A binder at this site has to cover a patch of nonpolar helix surface, accommodate the charged and polar groups beside it, and find partners for the backbone of a nearby strand. The target is a helix-turn-helix transcriptional regulator from Sphingomonadales, possibly a single domain of it, and the binder is a nanobody. All structures and binding changes described here come from computation, not from experiment.

Target sequence: MRNGTYAPATLTHREIEILAMIANGLSAKEAAQSIGIAPRTVERHVENVRMKMRARNRVHMVTCAVGQGMLTVEPAGHAIAIEQMQQELDFH

Starting nanobody, numbered sequentially rather than by an antibody scheme: QVQLQESGGGLVQAGGSLRLSCAASGSISSKNTMTWYRQAPGKQREWVATMINGRIIVYASSVEGRFTLSRDNAKNTVYLQMNSLKPEDTAVYYCNLRQNYRQYWGQGTQVTVSS

Structure prediction before any mutation:
């Protein structure tokens, strides 16, 4: 098993929600209010996403997420997140 | 204090389209999360798509590209446009609203996709 390879990151449902909010310009405080959790918890999730994406910062994190198909950017600059569910992987 | 009313379900052939509506009434905050879930007989409830604060959208990969969320803020209504429907999309579709640390559920609307 090769650690640190460029395999697609596996984000939790909460992590993908937070990624979507950050990518659409919300602060951690705004994201926290939107889903009813503490801002410190949001910051912890953002750091987890950054680490999973192997990103240097939040800007790079968003770029990585687009490149991996986790975000689609609309012409108006809105980002739509796609949650990858492992149970939906094709089985032969 | 909040009521949700789903509508738009029905019977459709595979490849067809339906548009579901979730109308919210009562004291609706601009900071909310509206989510569509579905549940087929004998299966666990499955998350489908979420709209956060009326504009930030997340889709399950199983529906990406086929389903589209939209909203009408004047009516506090979120729509789920379902295209290219498949028999496996057959389920009761439920709308959920989260705001102010509370959840509200609609009664569900049946979607049946025949092959």
């Amino acid at each position: 098993m090769r650690n640190g390879t460029y395999a697609p990151a596996t984000l939790t449902h909460r992590e993908i929600e937070i990624l979507a909010m950050i990518a659409n310009g919300l602060s951690a405080k705004e994201a926290a209010q939107s889903i009813g959790i503490a801002p410190r918890t949001v910051e912890r999730h953002v750091e987890n996403v950054r680490m999973k994406m192997r990103a240097r910062n939040r800007v790079h994190m968003v770029t990585c997420a687009v490149g991996q198909g986790m975000l689609t950017v609309e012409p108006a600059g809105h980002a739509i997140a796609i949650e990858q569910m492992q149970q939906e992987l094709d089985f032969h | 204090q909040v009521q949700l009313q789903e509508s738009g379900g029905g019977l459709v052939q595979a490849g067809g389209s339906l548009r579901l509506s979730c109308a919210a009434s009562g004291s609706i905050s601009s900071k909310n999360t509206m989510t569509w879930y579905r549940q087929a007989p004998g299966k666990q409830r499955e998350w489908v798509a979420t709209m956060i604060n009326g504009r930030i959208i997340v889709y399950a990969s199983s529906v990406e590209g086929r389903f589209t969320l939209s909203r009408d803020n004047a009516k506090n209504t979120v729509y789920l446009q379902m295209n290219s429907l498949k028999p496996e999309d057959t389920a009761v579709y439920y709308c959920n609203l989260r705001q102010n640390y509370r959840q509200y559920w609609g009664q569900g609307t049946q979607v049946t996709v025949s092959s």

In the starting model, binder CDR2 residues I52 and I56 cover the target's E17, A20, M21, N24 and L26, while binder I57 and Y59 pair backbone to backbone with target A81 and E83. Binder T33 and N53 hydrogen-bond to target S34. Each trial modifies the parent, meaning the best design so far, and is compared with it. Replacements always refer to the binder.

Trial 1, V58→W, is predicted to weaken binding greatly. The parent's valine sits midway along the paired CDR2 segment, against target A81. With tryptophan there, the nanobody has no reliable placement, which suggests that the double ring is too bulky for this spot.

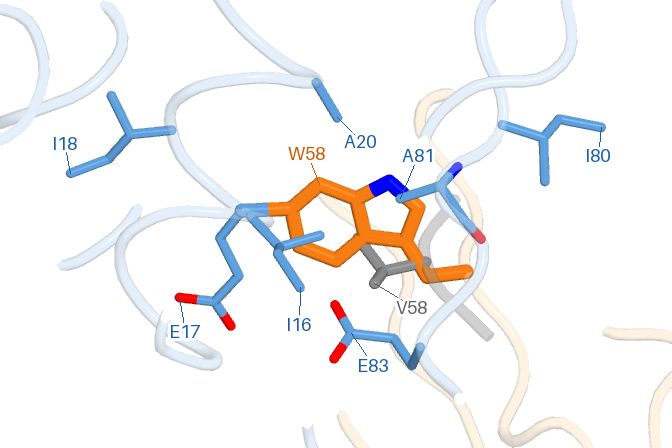
V58→W near target I16, E17, A20 and A81, with the old side chain gray, the new one orange and target residues blue. Throughout, dashed lines are the polar contacts of just the one model drawn; a bond that most other predictions lack is treated as absent in the text.

In trial 2, I52→Y + V58→F + Y101→N is predicted to weaken binding. The original residues touch target E17 and M21, A81, and G36, respectively, but the variant's position is too uncertain to assign new contacts. Two added rings could crowd CDR2, though no replacement can be blamed individually.

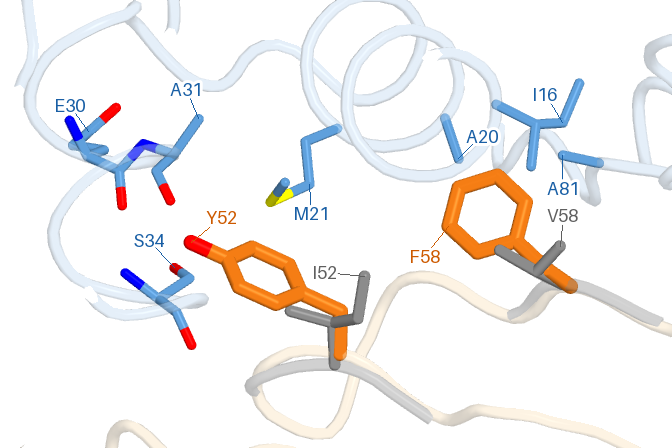
V58→F and I52→Y laid onto the parent's pose, near target A20, M21 and A81.

Trial 3 makes Y101→T alone, and predicted binding stays about the same. The CDR3 tyrosine rests on target G36, whereas threonine makes no lasting contact. That ring apparently contributes little in this pose, and the starting design remains the parent.

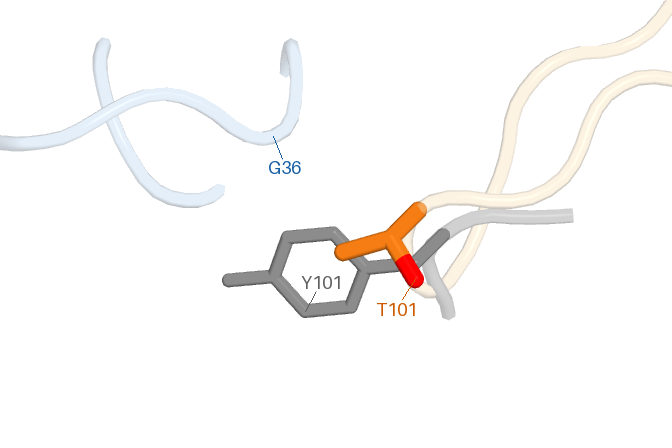
Y101→T beside target G36.

With I57→Y + R98→Y + Y101→F, trial 4 is predicted to weaken binding sharply. In the parent, I57 lies against target I80, Y101 meets G36, and CDR3 residue R98 forms a salt bridge with target E17 while sitting near the like-charged R14. The variant has no dependable pose to show which change matters.

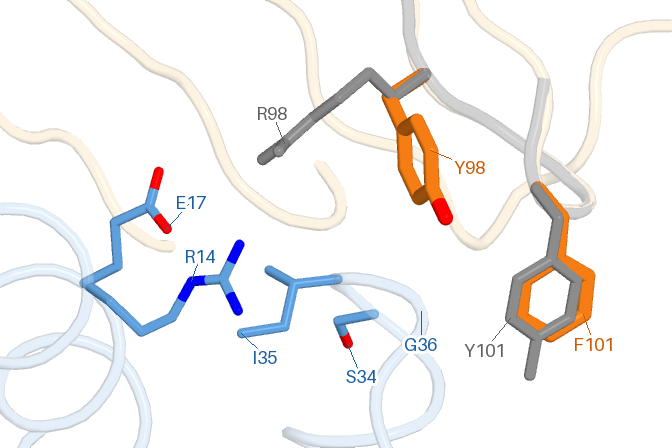
R98→Y and Y101→F laid onto the parent's pose, near target R14, E17, I35 and G36.

Trial 5 combines N32→D + N53→M + V58→H and is predicted to weaken binding severely. CDR1 residue N32 only grazes target S34, but N53 hydrogen-bonds to it, a role for which methionine is poorly suited. Histidine also puts a polar ring where valine meets target A81. Either could explain why the model cannot settle on a complex.

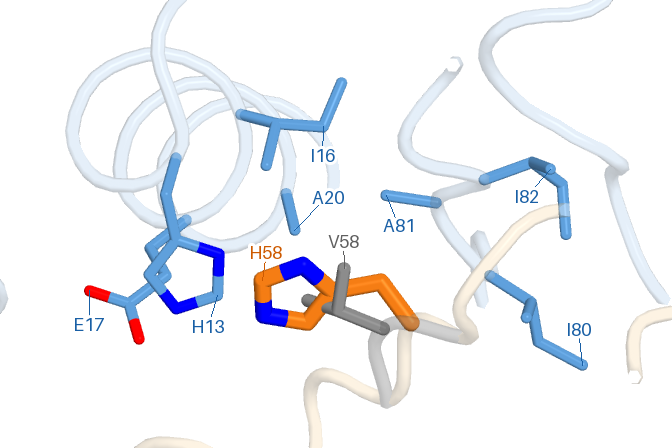
V58→H laid onto the parent's pose, near target I16, E17, A20 and A81.

Y59→W, in trial 6, leaves predicted binding essentially unchanged. Tyrosine lies against target I80 and I82 and makes backbone hydrogen bonds to A81 and E83, while tryptophan merely brushes that strand. The nanobody shifts, and its W47 and T50 gain hydrogen bonds to target H13, with T50 also reaching E17. These gains may offset the losses, and the parent stays.

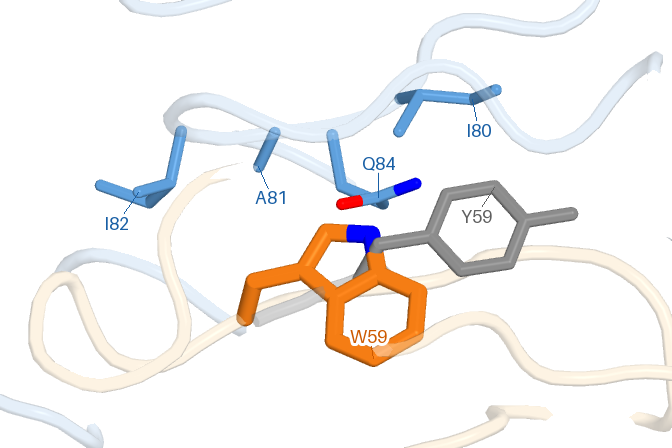
Y59→W beside target I80, A81, I82 and Q84.

For trial 7, T33→A + N53→R + I56→L + Y101→L is predicted to weaken binding substantially. Alanine lacks the hydroxyl that T33 can offer the backbone of target S34, and arginine is much longer than the asparagine that also bonds to S34. Leucine reshapes the side chain covering target A20 and M21. No trustworthy pose emerges, so these explanations remain tentative.

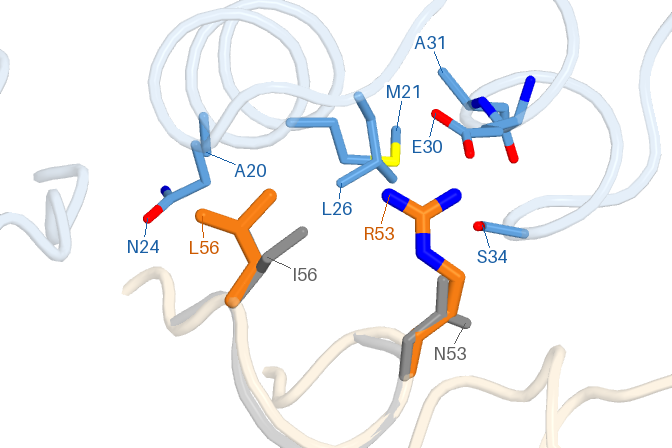
I56→L and N53→R laid onto the parent's pose, near target A20, M21, L26 and S34.

Trial 8, R55→G, is predicted to weaken binding greatly. This CDR2 arginine only skims target N24, L26 and H78, yet the glycine variant cannot be placed with confidence. Such light contacts do not explain the result. One possibility is that glycine makes the loop too flexible to position its neighbors.

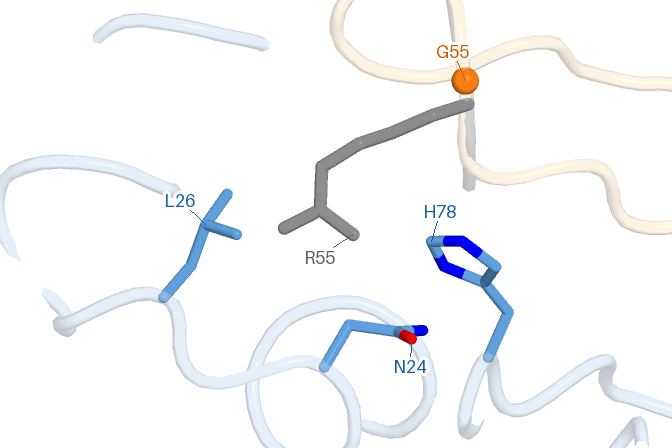
R55→G near target N24, L26 and H78.

In trial 9, R55→V + I57→L + N100→D + Q103→E is predicted to strengthen binding, and the variant becomes the parent. V55 makes no steady contact, so the arginine's contacts appear dispensable here. L57 keeps the backbone bond to target A81 but leaves I80. The two new CDR3 acids stay clear of the target, as their predecessors did.

The whole pose moves, however. Binder W47 gains a hydrogen bond to target H13, and T50 gains one to E17. Binder R98 trades its salt bridge for a hydrogen bond to the backbone of target I35, and binder S61 loses its backbone bond to E83. The benefit may come from this reseating, but no single replacement can take the credit.

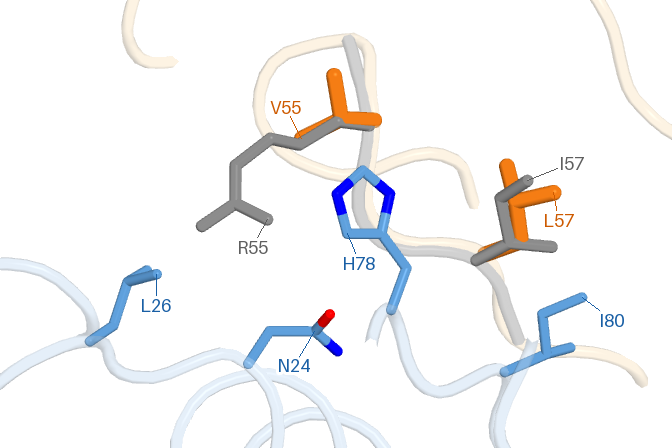
I57→L and R55→V near target N24, L26, H78 and I80.

Trial 10 introduces I56→R + L57→I + V58→I + R98→N, which is predicted to weaken binding markedly. In the new parent, V58 touches target I16 and E17 as well as A81, and I56 still covers the largely nonpolar patch around M21. Putting a charge on that patch is a plausible cost, but the variant yields no credible arrangement to check.

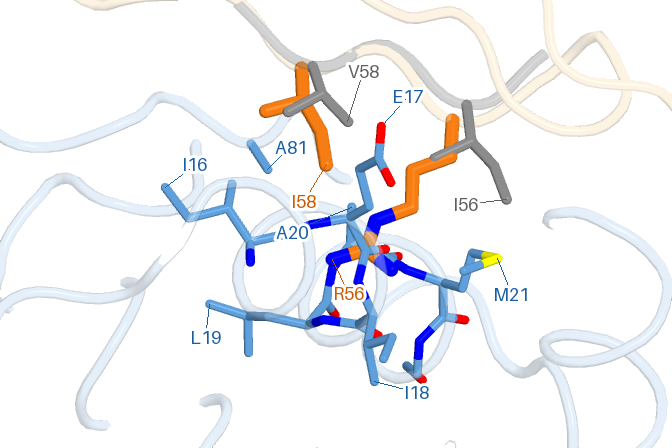
I56→R and V58→I laid onto the parent's pose, near target I16, A20, M21 and A81.

I52→M + I56→V + L57→G + V58→F, in trial 11, is also predicted to weaken binding by a wide margin. It alters three side chains facing the target helix and puts flexible glycine where the binder backbone pairs with target A81. The docking becomes uncertain, perhaps because both packing and strand pairing suffer.

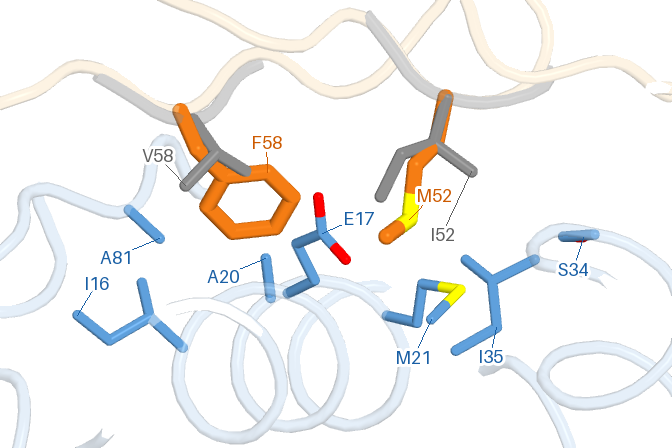
V58→F and I52→M laid onto the parent's pose, near target I16, E17, M21 and A81.

Trial 12, L57→W + V58→L + Y59→L + Y101→H, is predicted to weaken binding. Locally, the contacts look reasonable: W57 reaches target I80, L58 adds A20, L59 adds I82, and the strand pairing survives. H101 leaves target I37 but hydrogen-bonds to the backbone of G36. Yet the pose shifts, restoring binder S61's bond to E83 while breaking those from binder W47, T50 and R98. Local gains apparently fail to repay the losses elsewhere.

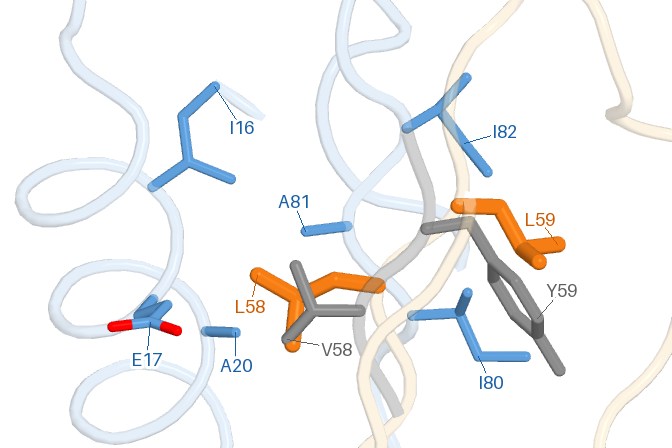
V58→L and Y59→L near target I16, A20, I80, A81 and I82.

R98→M alone, in trial 13, is predicted to strengthen binding and is carried forward. The arginine bonds to the backbone of target I35 but holds a positive charge near target R14. Methionine instead nestles against I35 and G36. Removing the repulsion while adding nonpolar contact probably outweighs the lost hydrogen bond.

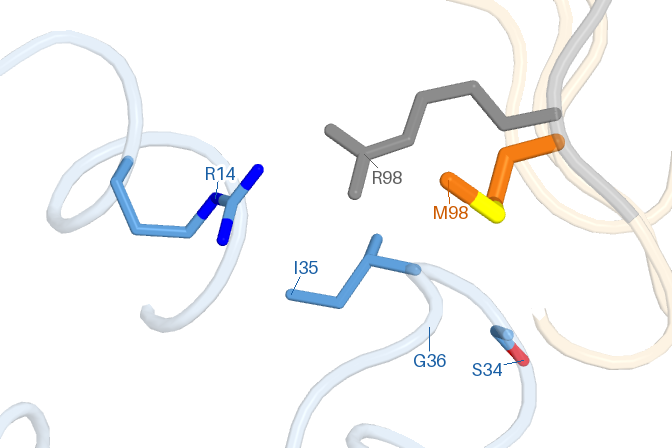
R98→M near target R14, S34, I35 and G36.

Trial 14 changes CDR1 with I28→V + K31→I + M34→W and is predicted to strengthen binding, giving a new parent. Where lysine makes no persistent contact, I31 lies against target Q33 and S34. Binder positions 28 and 34 stay off the target both before and after. The new packing is the most visible explanation, although the other two replacements could help by shaping the loop.

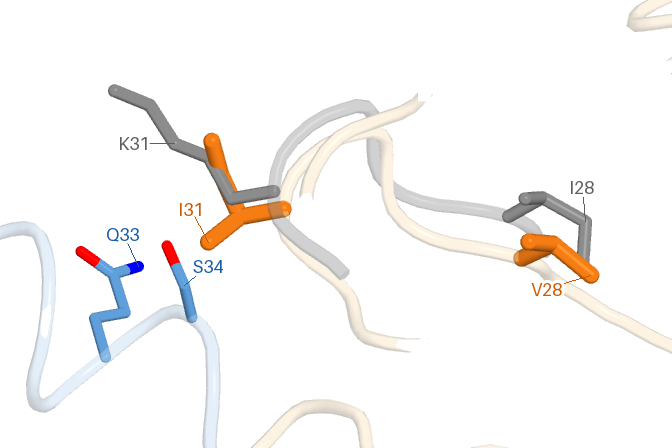
K31→I and I28→V, with target Q33 and S34.

In trial 15, I52→T + Y59→W + Y101→Q is predicted to weaken binding heavily. Threonine offers less nonpolar surface to target M21, and glutamine removes a ring that now touches target Q33, G36 and I37. No convincing pose results. Y59→W is neutral in the starting design, but that need not hold in this parent or in this combination.

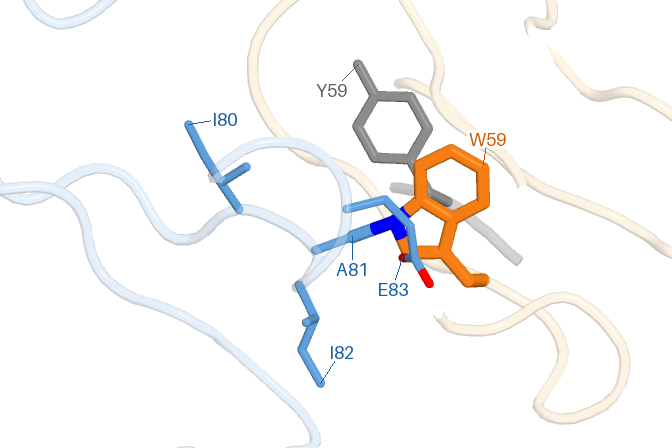
Y59→W near target I80, A81, I82 and E83.

Trial 16 makes Y59→D, with a large predicted weakening of binding. Aspartate keeps the backbone bond to target E83 but loses the one to A81, along with tyrosine's contact with I80. Binder I56 also parts from target L26, and binder E64 from I82. A short, charged side chain seems a poor match for this isoleucine-bearing strand, particularly with acidic E83 nearby.

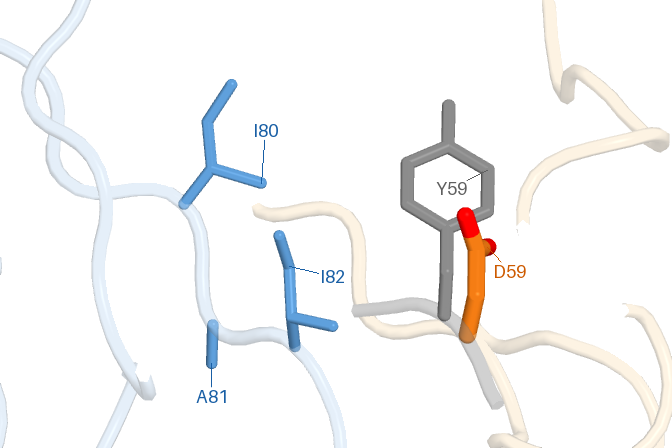
Y59→D beside target I80, A81 and I82.

The best design overall comes from trial 14 and is predicted to bind far more strongly than the start, with a confidently modelled interface. It carries I28→V + K31→I + M34→W + R55→V + I57→L + R98→M + N100→D + Q103→E.

Final sequence: QVQLQESGGGLVQAGGSLRLSCAASGSVSSINTWTWYRQAPGKQREWVATMINGVILVYASSVEGRFTLSRDNAKNTVYLQMNSLKPEDTAVYYCNLMQDYREYWGQGTQVTVSS

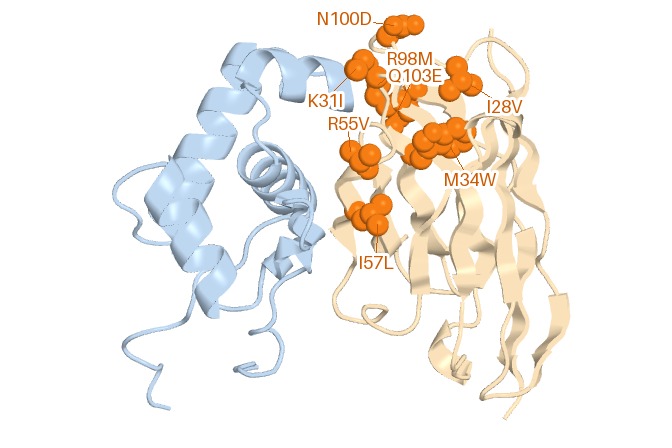
The final complex, with the target pale blue, the binder pale orange and side chains that differ from the start as orange spheres.

Against this target, the predictions favor compact nonpolar side chains at binder positions 52, 56 and 58, covering target I16, A20, M21, L26 and A81. They favor backbone pairing from binder 57 and 59 to target A81 and E83, with a large, uncharged side chain such as tyrosine at 59. Around that core, the best model has hydrogen bonds from binder T33 and N53 to target S34, W47 to H13, and T50 to E17. At the edge, methionine at binder 98 suits target I35 and G36, and isoleucine at 31 may help against Q33 and S34.

The predictions argue against tryptophan at binder 58, glycine at 55, aspartate at 59 and a positive charge at 98 near target R14. Other rings at 58 and a charge at 56 also look unpromising, though that evidence comes only from combined replacements.